Substitutions in a nanobody designed against ribosome maturation factor RimM

Target, RimM from Actinomycetes: MRLAVATIASAVGLKGHVRLKVATDDPAARFVPGALLLTDDGELTVADVRSDGKSWQVAFKGHEDRTAAEALRDVRLYIETDNEDAYEDEFFYHELLGLPVVDTAGRELGSVKRIQAMPGHDLIIVETARGEVMVPFVSELVPEVTQSGVVVDPPRGLFDDDAEEVRP

Starting nanobody, numbered sequentially along its chain: QWQLVESGGGLVQAGGSLRLSCTASGFTISTYLMGWYRQTAGNEREWVAFIFPNGSAIYADSVKGRFTISRDNAKNTVYLQMNSLKPEDTAVYYCAALRLPTGGASWGQGTPVTVSS

Here is the predicted structure of the unmutated complex.
Amino acid sequence: MRLAVATIASAVGLKGHVRLKVATDDPAARFVPGALLLTDDGELTVADVRSDGKSWQVAFKGHEDRTAAEALRDVRLYIETDNEDAYEDEFFYHELLGLPVVDTAGRELGSVKRIQAMPGHDLIIVETARGEVMVPFVSELVPEVTQSGVVVDPPRGLFDDDAEEVRP
Amino acid sequence: QWQLVESGGGLVQAGGSLRLSCTASGFTISTYLMGWYRQTAGNEREWVAFIFPNGSAIYADSVKGRFTISRDNAKNTVYLQMNSLKPEDTAVYYCAALRLPTGGASWGQGTPVTVSS
């Protein structure tokens, strides 16, 4: 499972630092020098970190000037984990309520109505145009979670008799 | 009033097969998300397979390709066909019905499976 931990925003200063839109509730654990963070196209290694506890500015190895930093704008940063318990440590479930639920192609399926505890995993209850759909919160069904939404990889037919009728 | 009764567990050699059954009473399984879970000593219960109301199924990576969840709505019964069993599949297997809007699950009492090497 990939967990989104930040999105790169604007470049700051002349030494390659970028401001982060933080998506993790423990940024001090994630944004440390030497940390390997995944992107959609590869990986970035943290070279330097500046923070006052509210604002996070990070420079990446090989991106040491402002032009290189500006090229990273809007890049999503992830960590890889096989452990759904690590997800619970990264996100408070109440912060997911109301967020859009999309498939792996970006098609909007519905929104998070609630999250319900189960032994060893949770359930996401998704509100759709056709009613509520239960999605076990497992890496096989939920490859990605961000502060802007939940990506699901559902079995064919779970969200539709007809997918064109689901509208955001 | 809702009951789930598992059966079909037992002792089997590695590479063998078992079929677990879960018969429901007090409700109709076809409208609920049904699942199999398992629990080894000293660990929390883990999901194995789910079957959705529309009949689609998903599997945990550790059992994908070896286990098949299915159902027979006429018998109000969910099955878990377990093939190519390994010693690490040794566990107590539980059937579950996941409920809305009341939340939570209805559980069976479990059926033990032991896979010897």
């Amino acid at each position: 499972m990939r967990l989104a931990v930040a999105t790169i925003a604007s470049a700051v200063g002349l030494k390659g630092h970028v401001r982060l839109k933080v998506a993790t509730d423990d940024p001090a654990a994630r944004f440390v020098p030497g940390a390997l963070l995944l992107t959609d196209d590869g990986e970035l290694t943290v070279a330097d970190v500046r923070s006052d506890g509210k604002s996070w500015q990070v420079a990446f190895k090989g991106h040491e000037d402002r032009t290189a930093a500006e090229a990273l704008r809007d890049v999503r940063l992830y960590i890889e984990t096989d452990n759904e318990d690590a997800y619970e440590d990264e996100f408070f479930y109440h912060e997911l309520l109301g967020l859009p639920v999309v498939d792996t192609a970006g098609r909007e399926l519905g929104s998070v109505k609630r999250i319900q505890a189960m032994p060893g995993h949770d359930l996401i209850i998704v509100e759709t145009a056709r009613g509520e759909v239960m999605v076990p919160f497992v890496s096989e069904l939920v490859p990605e979670v961000t502060q802007s939404g939940v990506v699901v990889d559902p079995p064919r037919g779970l969200f539709d008799d007809d997918a064109e009728e689901v509208r955001p | 009033q809702w009951q789930l009764v598992e059966s079909g567990g037992g002792l089997v050699q590695a590479g063998g097969s078992l079929r677990l059954s879960c018969t429901a009473s007090g409700f109709t399984i076809s409208t609920y998300l049904m699942g199999w879970y398992r629990q080894t000593a000293g660990n929390e219960r883990e999901w194995v397979a789910f079957i959705f109301p529309n009949g689609s199924a998903i599997y945990a990576d550790s059992v994908k390709g070896r286990f098949t969840i299915s159902r027979d709505n006429a018998k109000n019964t969910v099955y878990l066909q377990m093939n190519s069993l390994k010693p690490e599949d040794t566990a107590v297997y539980y059937c579950a019905a996941l409920r809305l809007p009341t939340g939570g699950a209805s559980w069976g009492q479990g059926t033990p499976v032991t896979v010897s090497s």

All structures and binding outcomes described here come from computational prediction, not from measurement.

The first design applies F50→W, P101→L and G104→Y to the starting nanobody, the initial reference. F50 rests against target H121 and P136, while P101 grazes target R114 and G104 grazes target Q116 and M118. Predicted affinity decreases sharply. No reliable binding pose emerges; the larger side chains may crowd the interface, but none can be blamed individually.

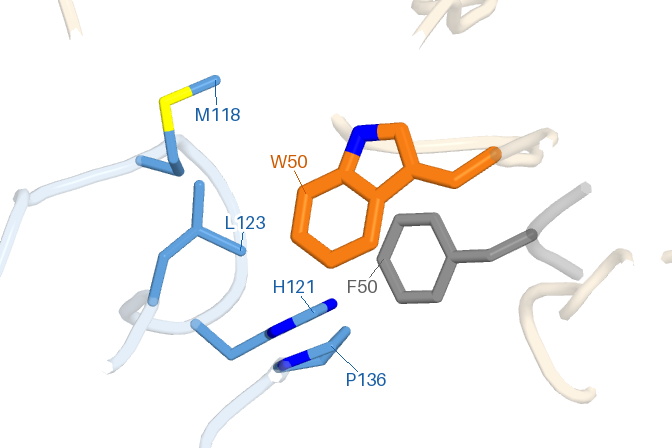
F50→W near target H121 and P136, with the old side chain gray, the new one orange and target residues blue. In every panel, a dashed line is a polar contact in that particular model; the text follows the consensus of the predictions, so the two can differ.

The substitution A105→M replaces a CDR3 alanine lying against target M118. It is predicted to be harmful. Methionine keeps that contact and also reaches target P119, so the contacts alone do not explain the decline.

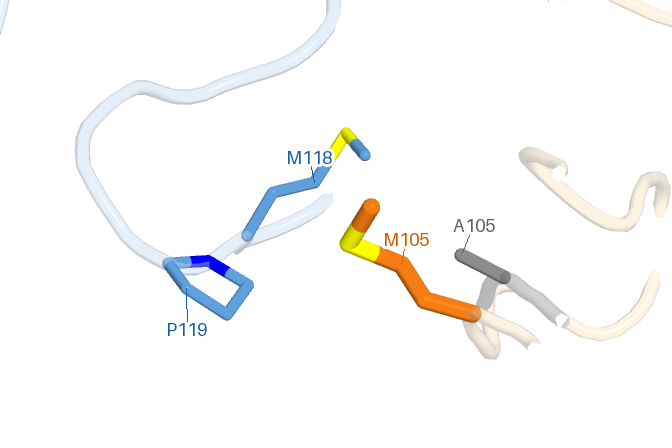
A105→M beside target M118 and P119.

Also in CDR3, R99→S and P101→T replace residues that only brush target Q116 and R114, respectively. The calculation favors this design, which becomes the reference. S99 lightly touches target M134, T101 has no stable partner, and binder G103 gains a backbone hydrogen bond to target Q116. Together, the substitutions may let the loop settle differently.

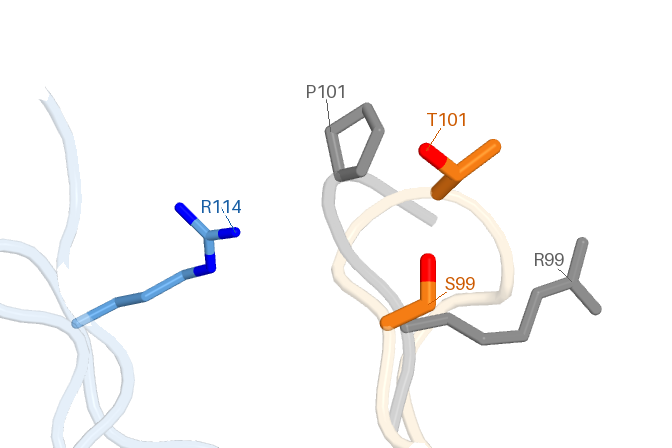
R99→S and P101→T with target R114.

The next design combines F52→N, G55→I and Y59→F in CDR2. F52 contacts target P136, P155 and L158, G55 has no persistent contact, and Y59 skims target E140. The combination is predicted to be severely damaging. The nanobody cannot be placed with confidence, plausibly because an aromatic ring is removed from a nonpolar patch, although that change is not isolated.

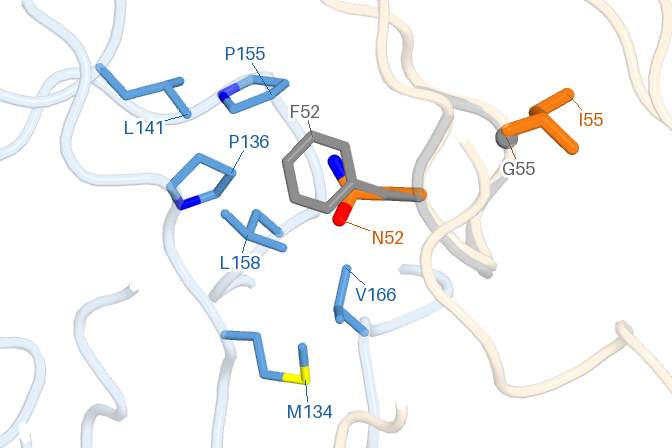
F52→N and G55→I, overlaid on the reference pose, near target P136, P155 and L158.

P53→I and S56→T in CDR2 accompany L98→E in CDR3. P53 makes no lasting contact, S56 touches target P155 and hydrogen-bonds to the target R156 backbone, and L98 sits against target M118, L123 and M134. This design is inferior by the score. I53 remains unengaged, T56 retains only P155, E98 retains only M118, and binder W107 loses target M118. A carboxylate among hydrophobic side chains is a likely but unproven cause.

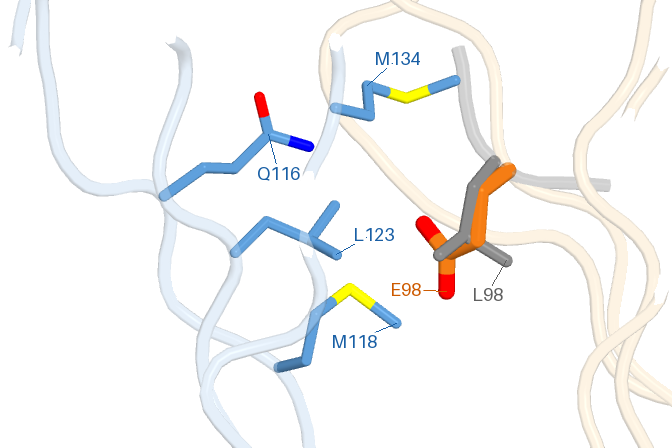
L98→E among target M118, L123 and M134.

S56→G removes the serine side chain that meets target P155 and the R156 backbone. Predicted affinity is essentially unchanged, and the reference stands. Glycine barely reaches P155 and lacks the hydrogen bond, suggesting that this bond contributes little.

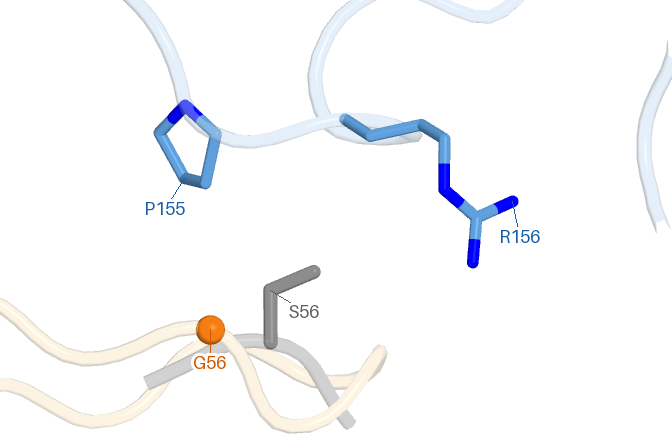
S56→G beside target P155 and R156.

S56→T, now on its own, adds a methyl group to the same serine beside target P155 and R156. Predicted affinity increases, and the substitution is carried forward. T56 contacts P155 without the hydrogen bond, while binder I58 gains target E140 and binder L98 loses target L123. A small branched side chain may fit the proline ring better. The result also points to P53→I or L98→E as the earlier liability.

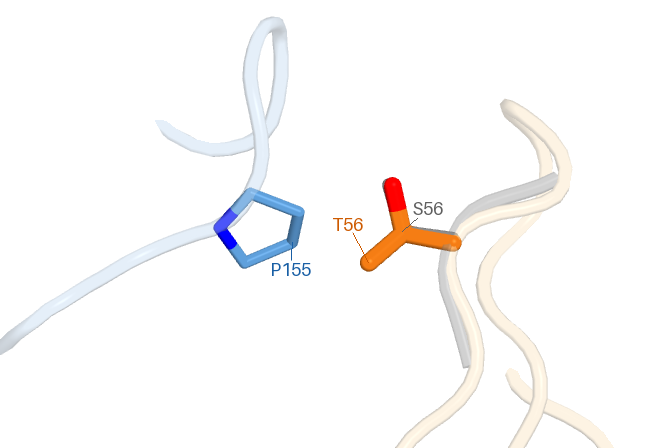
S56→T beside target P155, with the previous binder overlaid on the new pose.

L33→Y in CDR1 is paired with L100→N in CDR3. L33 touches target P136, and L100 lies against target I125, E132 and M134. The pair is predicted to be tolerated, leaving the reference in place. Y33 contacts target M134, P136 and L158 and hydrogen-bonds to the M134 backbone. N100 keeps I125 and hydrogen-bonds to target E132 and, through its backbone, R114. These gains may be offset as binder I58 loses target E140 and binder G103 loses its bond to target Q116.

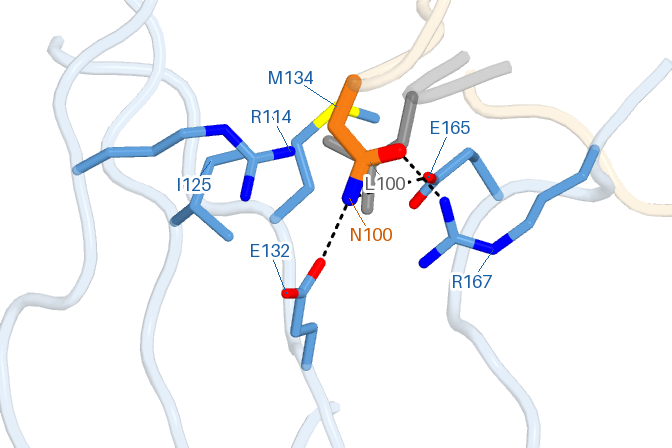
L100→N near target R114, I125 and E132, with the reference overlaid on the new pose.

L98→F enlarges a leucine that, in the current reference, contacts target M134. The calculation strongly disfavors it. F98 reaches target M118 as well as M134, but binder F52 and I58 lose target L141 and E140, respectively. The rigid ring may shift the nanobody at the expense of CDR2, implying that shape matters here as well as hydrophobicity.

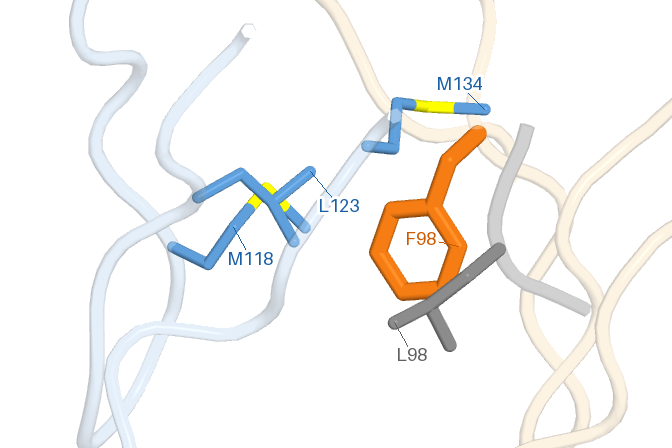
L98→F among target M118, L123 and M134.

L33→V and L100→K replace the leucines facing target P136 and target I125, E132 and M134, respectively. The design is level with the reference by the score and is not retained. V33 contacts target M134. K100 forms a salt bridge with target D161, and its backbone hydrogen-bonds to target E165 and the M134 backbone. Binder F52 gains target P136, and binder T102 gains a backbone bond to target R114. The polar contacts may simply compensate for lost leucine packing.

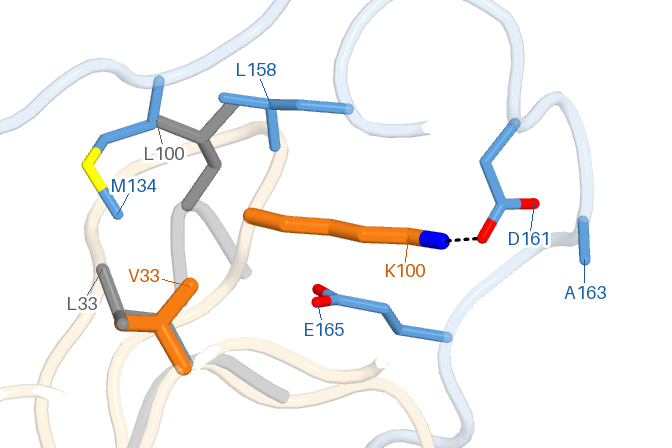
L100→K and L33→V near target M134, D161 and E165, with the reference overlaid on the new pose.

N54→D puts a charge on a CDR2 residue that hydrogen-bonds to the target R156 backbone. It is predicted to be harmless, without displacing the reference. D54 only grazes target P155 and R156. Binder R45 and L100 gain backbone bonds to target G120 and M134, respectively, while L100 loses target I125 and E132 and binder L98 trades target M134 for L123. These changes appear to cancel.

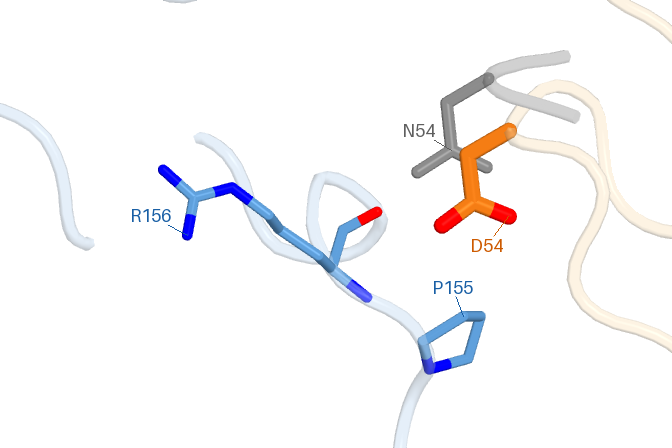
N54→D beside target P155 and R156.

T56→M lengthens the CDR2 side chain resting on target P155. Predicted affinity decreases. M56 touches target P155 and R156, and binder L33 gains target M134, so lost contacts are not the explanation. Restraining a long, flexible side chain may carry a cost that glycine, serine and threonine avoid.

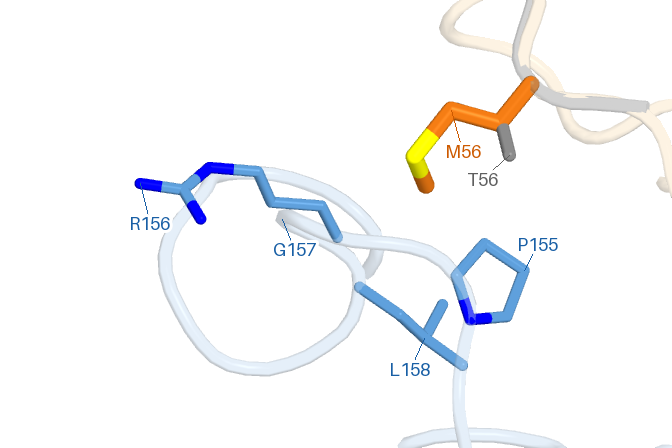
T56→M near target P155 and R156, with the reference overlaid on the new pose.

Another design joins L33→F, F52→R and L100→V. In the reference, L33 meets target P136, F52 meets target L141, P155 and L158, and L100 meets target I125, E132 and M134. The result is far inferior by the score, and no dependable pose is found. Since positions 33 and 100 accept other replacements, suspicion falls on arginine in the nonpolar site of F52, though it is not tested alone.

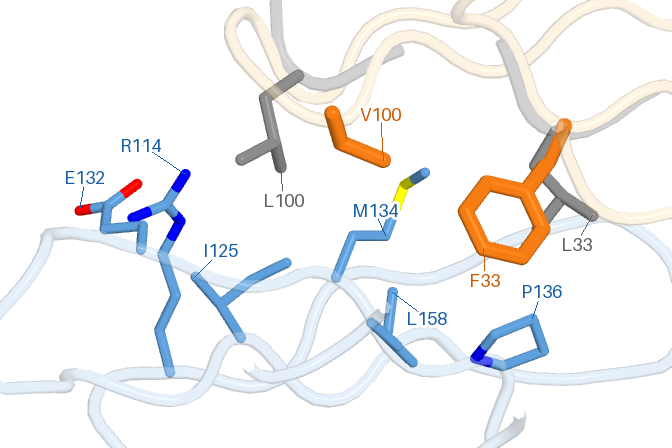
L100→V and L33→F, overlaid on the reference pose, near target I125, M134 and P136.

N54→D and T56→S are combined with G104→D in CDR3. N54 bonds to the target R156 backbone, T56 rests on target P155, and G104 brushes target Q116, M118 and L123. The set is predicted to be advantageous and becomes the reference. The new residues make only glancing contacts, D54 with target P155 and R156, S56 with P155, and D104 with Q116. Binder L98 regains target L123, and binder L100 exchanges packing against target I125, E132 and M134 for contact with L158 and a backbone bond to M134. Because N54→D alone is neutral and T56→S reverses a favored substitution, G104→D may contribute by repositioning CDR3, but no design isolates it.

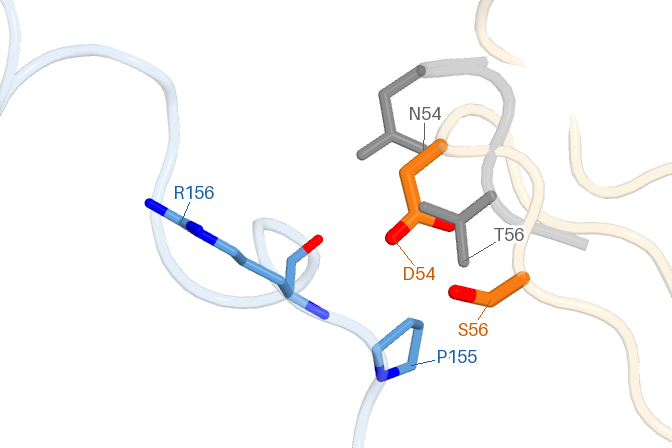
N54→D and T56→S beside target P155 and R156.

L33→G and G103→A alter a leucine touching target P136 and a glycine whose backbone bonds to target Q116. Predicted affinity decreases steeply. G33 has no stable contact, A103 lies against target M134, and binder F50, T102 and A105 lose their interactions with target H121, R114 and M118, respectively. A cavity at position 33, a distorted CDR3, or both could be responsible.

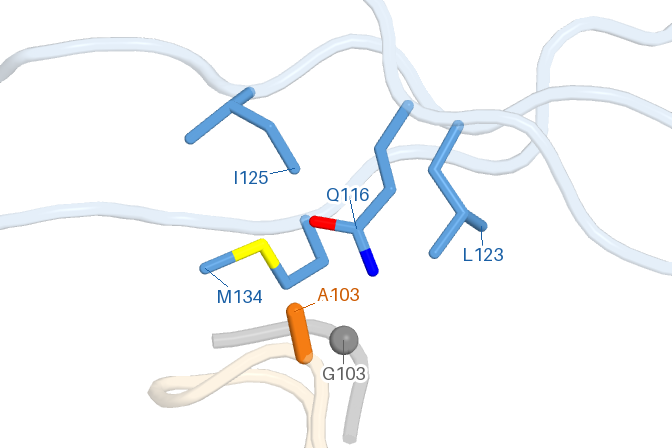
G103→A near target Q116 and M134.

The best design overall carries N54→D, R99→S, P101→T and G104→D, with position 56 back at serine. It is far superior to the start by the score, and its interface is confidently predicted.

Final nanobody: QWQLVESGGGLVQAGGSLRLSCTASGFTISTYLMGWYRQTAGNEREWVAFIFPDGSAIYADSVKGRFTISRDNAKNTVYLQMNSLKPEDTAVYYCAALSLTTGDASWGQGTPVTVSS

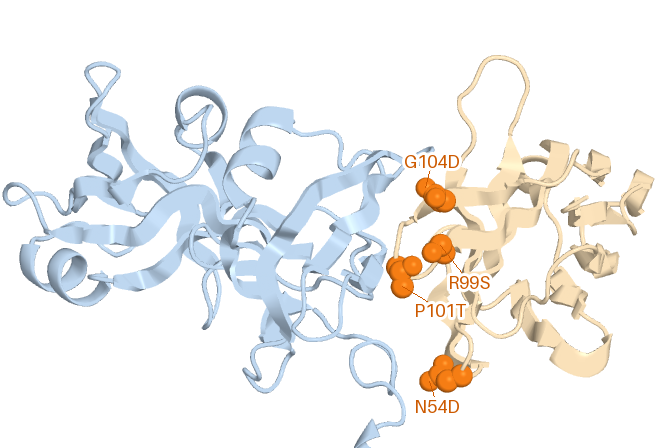
The final complex, with the target pale blue, the binder pale orange and side chains differing from the start as orange spheres.

The predictions favor a binder that covers the nonpolar surface of RimM with well-fitted hydrophobic side chains. Aromatic binder residues Y37, W47 and F50 surround target H121, F52 covers target L141 and P155, and L98, A105 and W107 gather around target M118. Polar contacts complete the interface: the binder backbone at L100, T102 and G103 bonds to target M134, R114 and Q116, and binder K64 pairs with target E140.

On the binder, the calculation prefers leucine at 98, alanine at 105, a small residue at 56, and S99 together with T101. Aspartates at 54 and 104 are favored in combination with S56. Position 100 accepts asparagine or lysine when 33 is tyrosine or valine, respectively. The predictions argue against phenylalanine at 98 and methionine at 56 or 105, even though each touches more of the target. Less certainly, because the substitutions come in groups, they disfavor a charge at 98, a polar replacement for F52, bulkier aromatics at 50 and 104, and glycine at 33 with alanine at 103.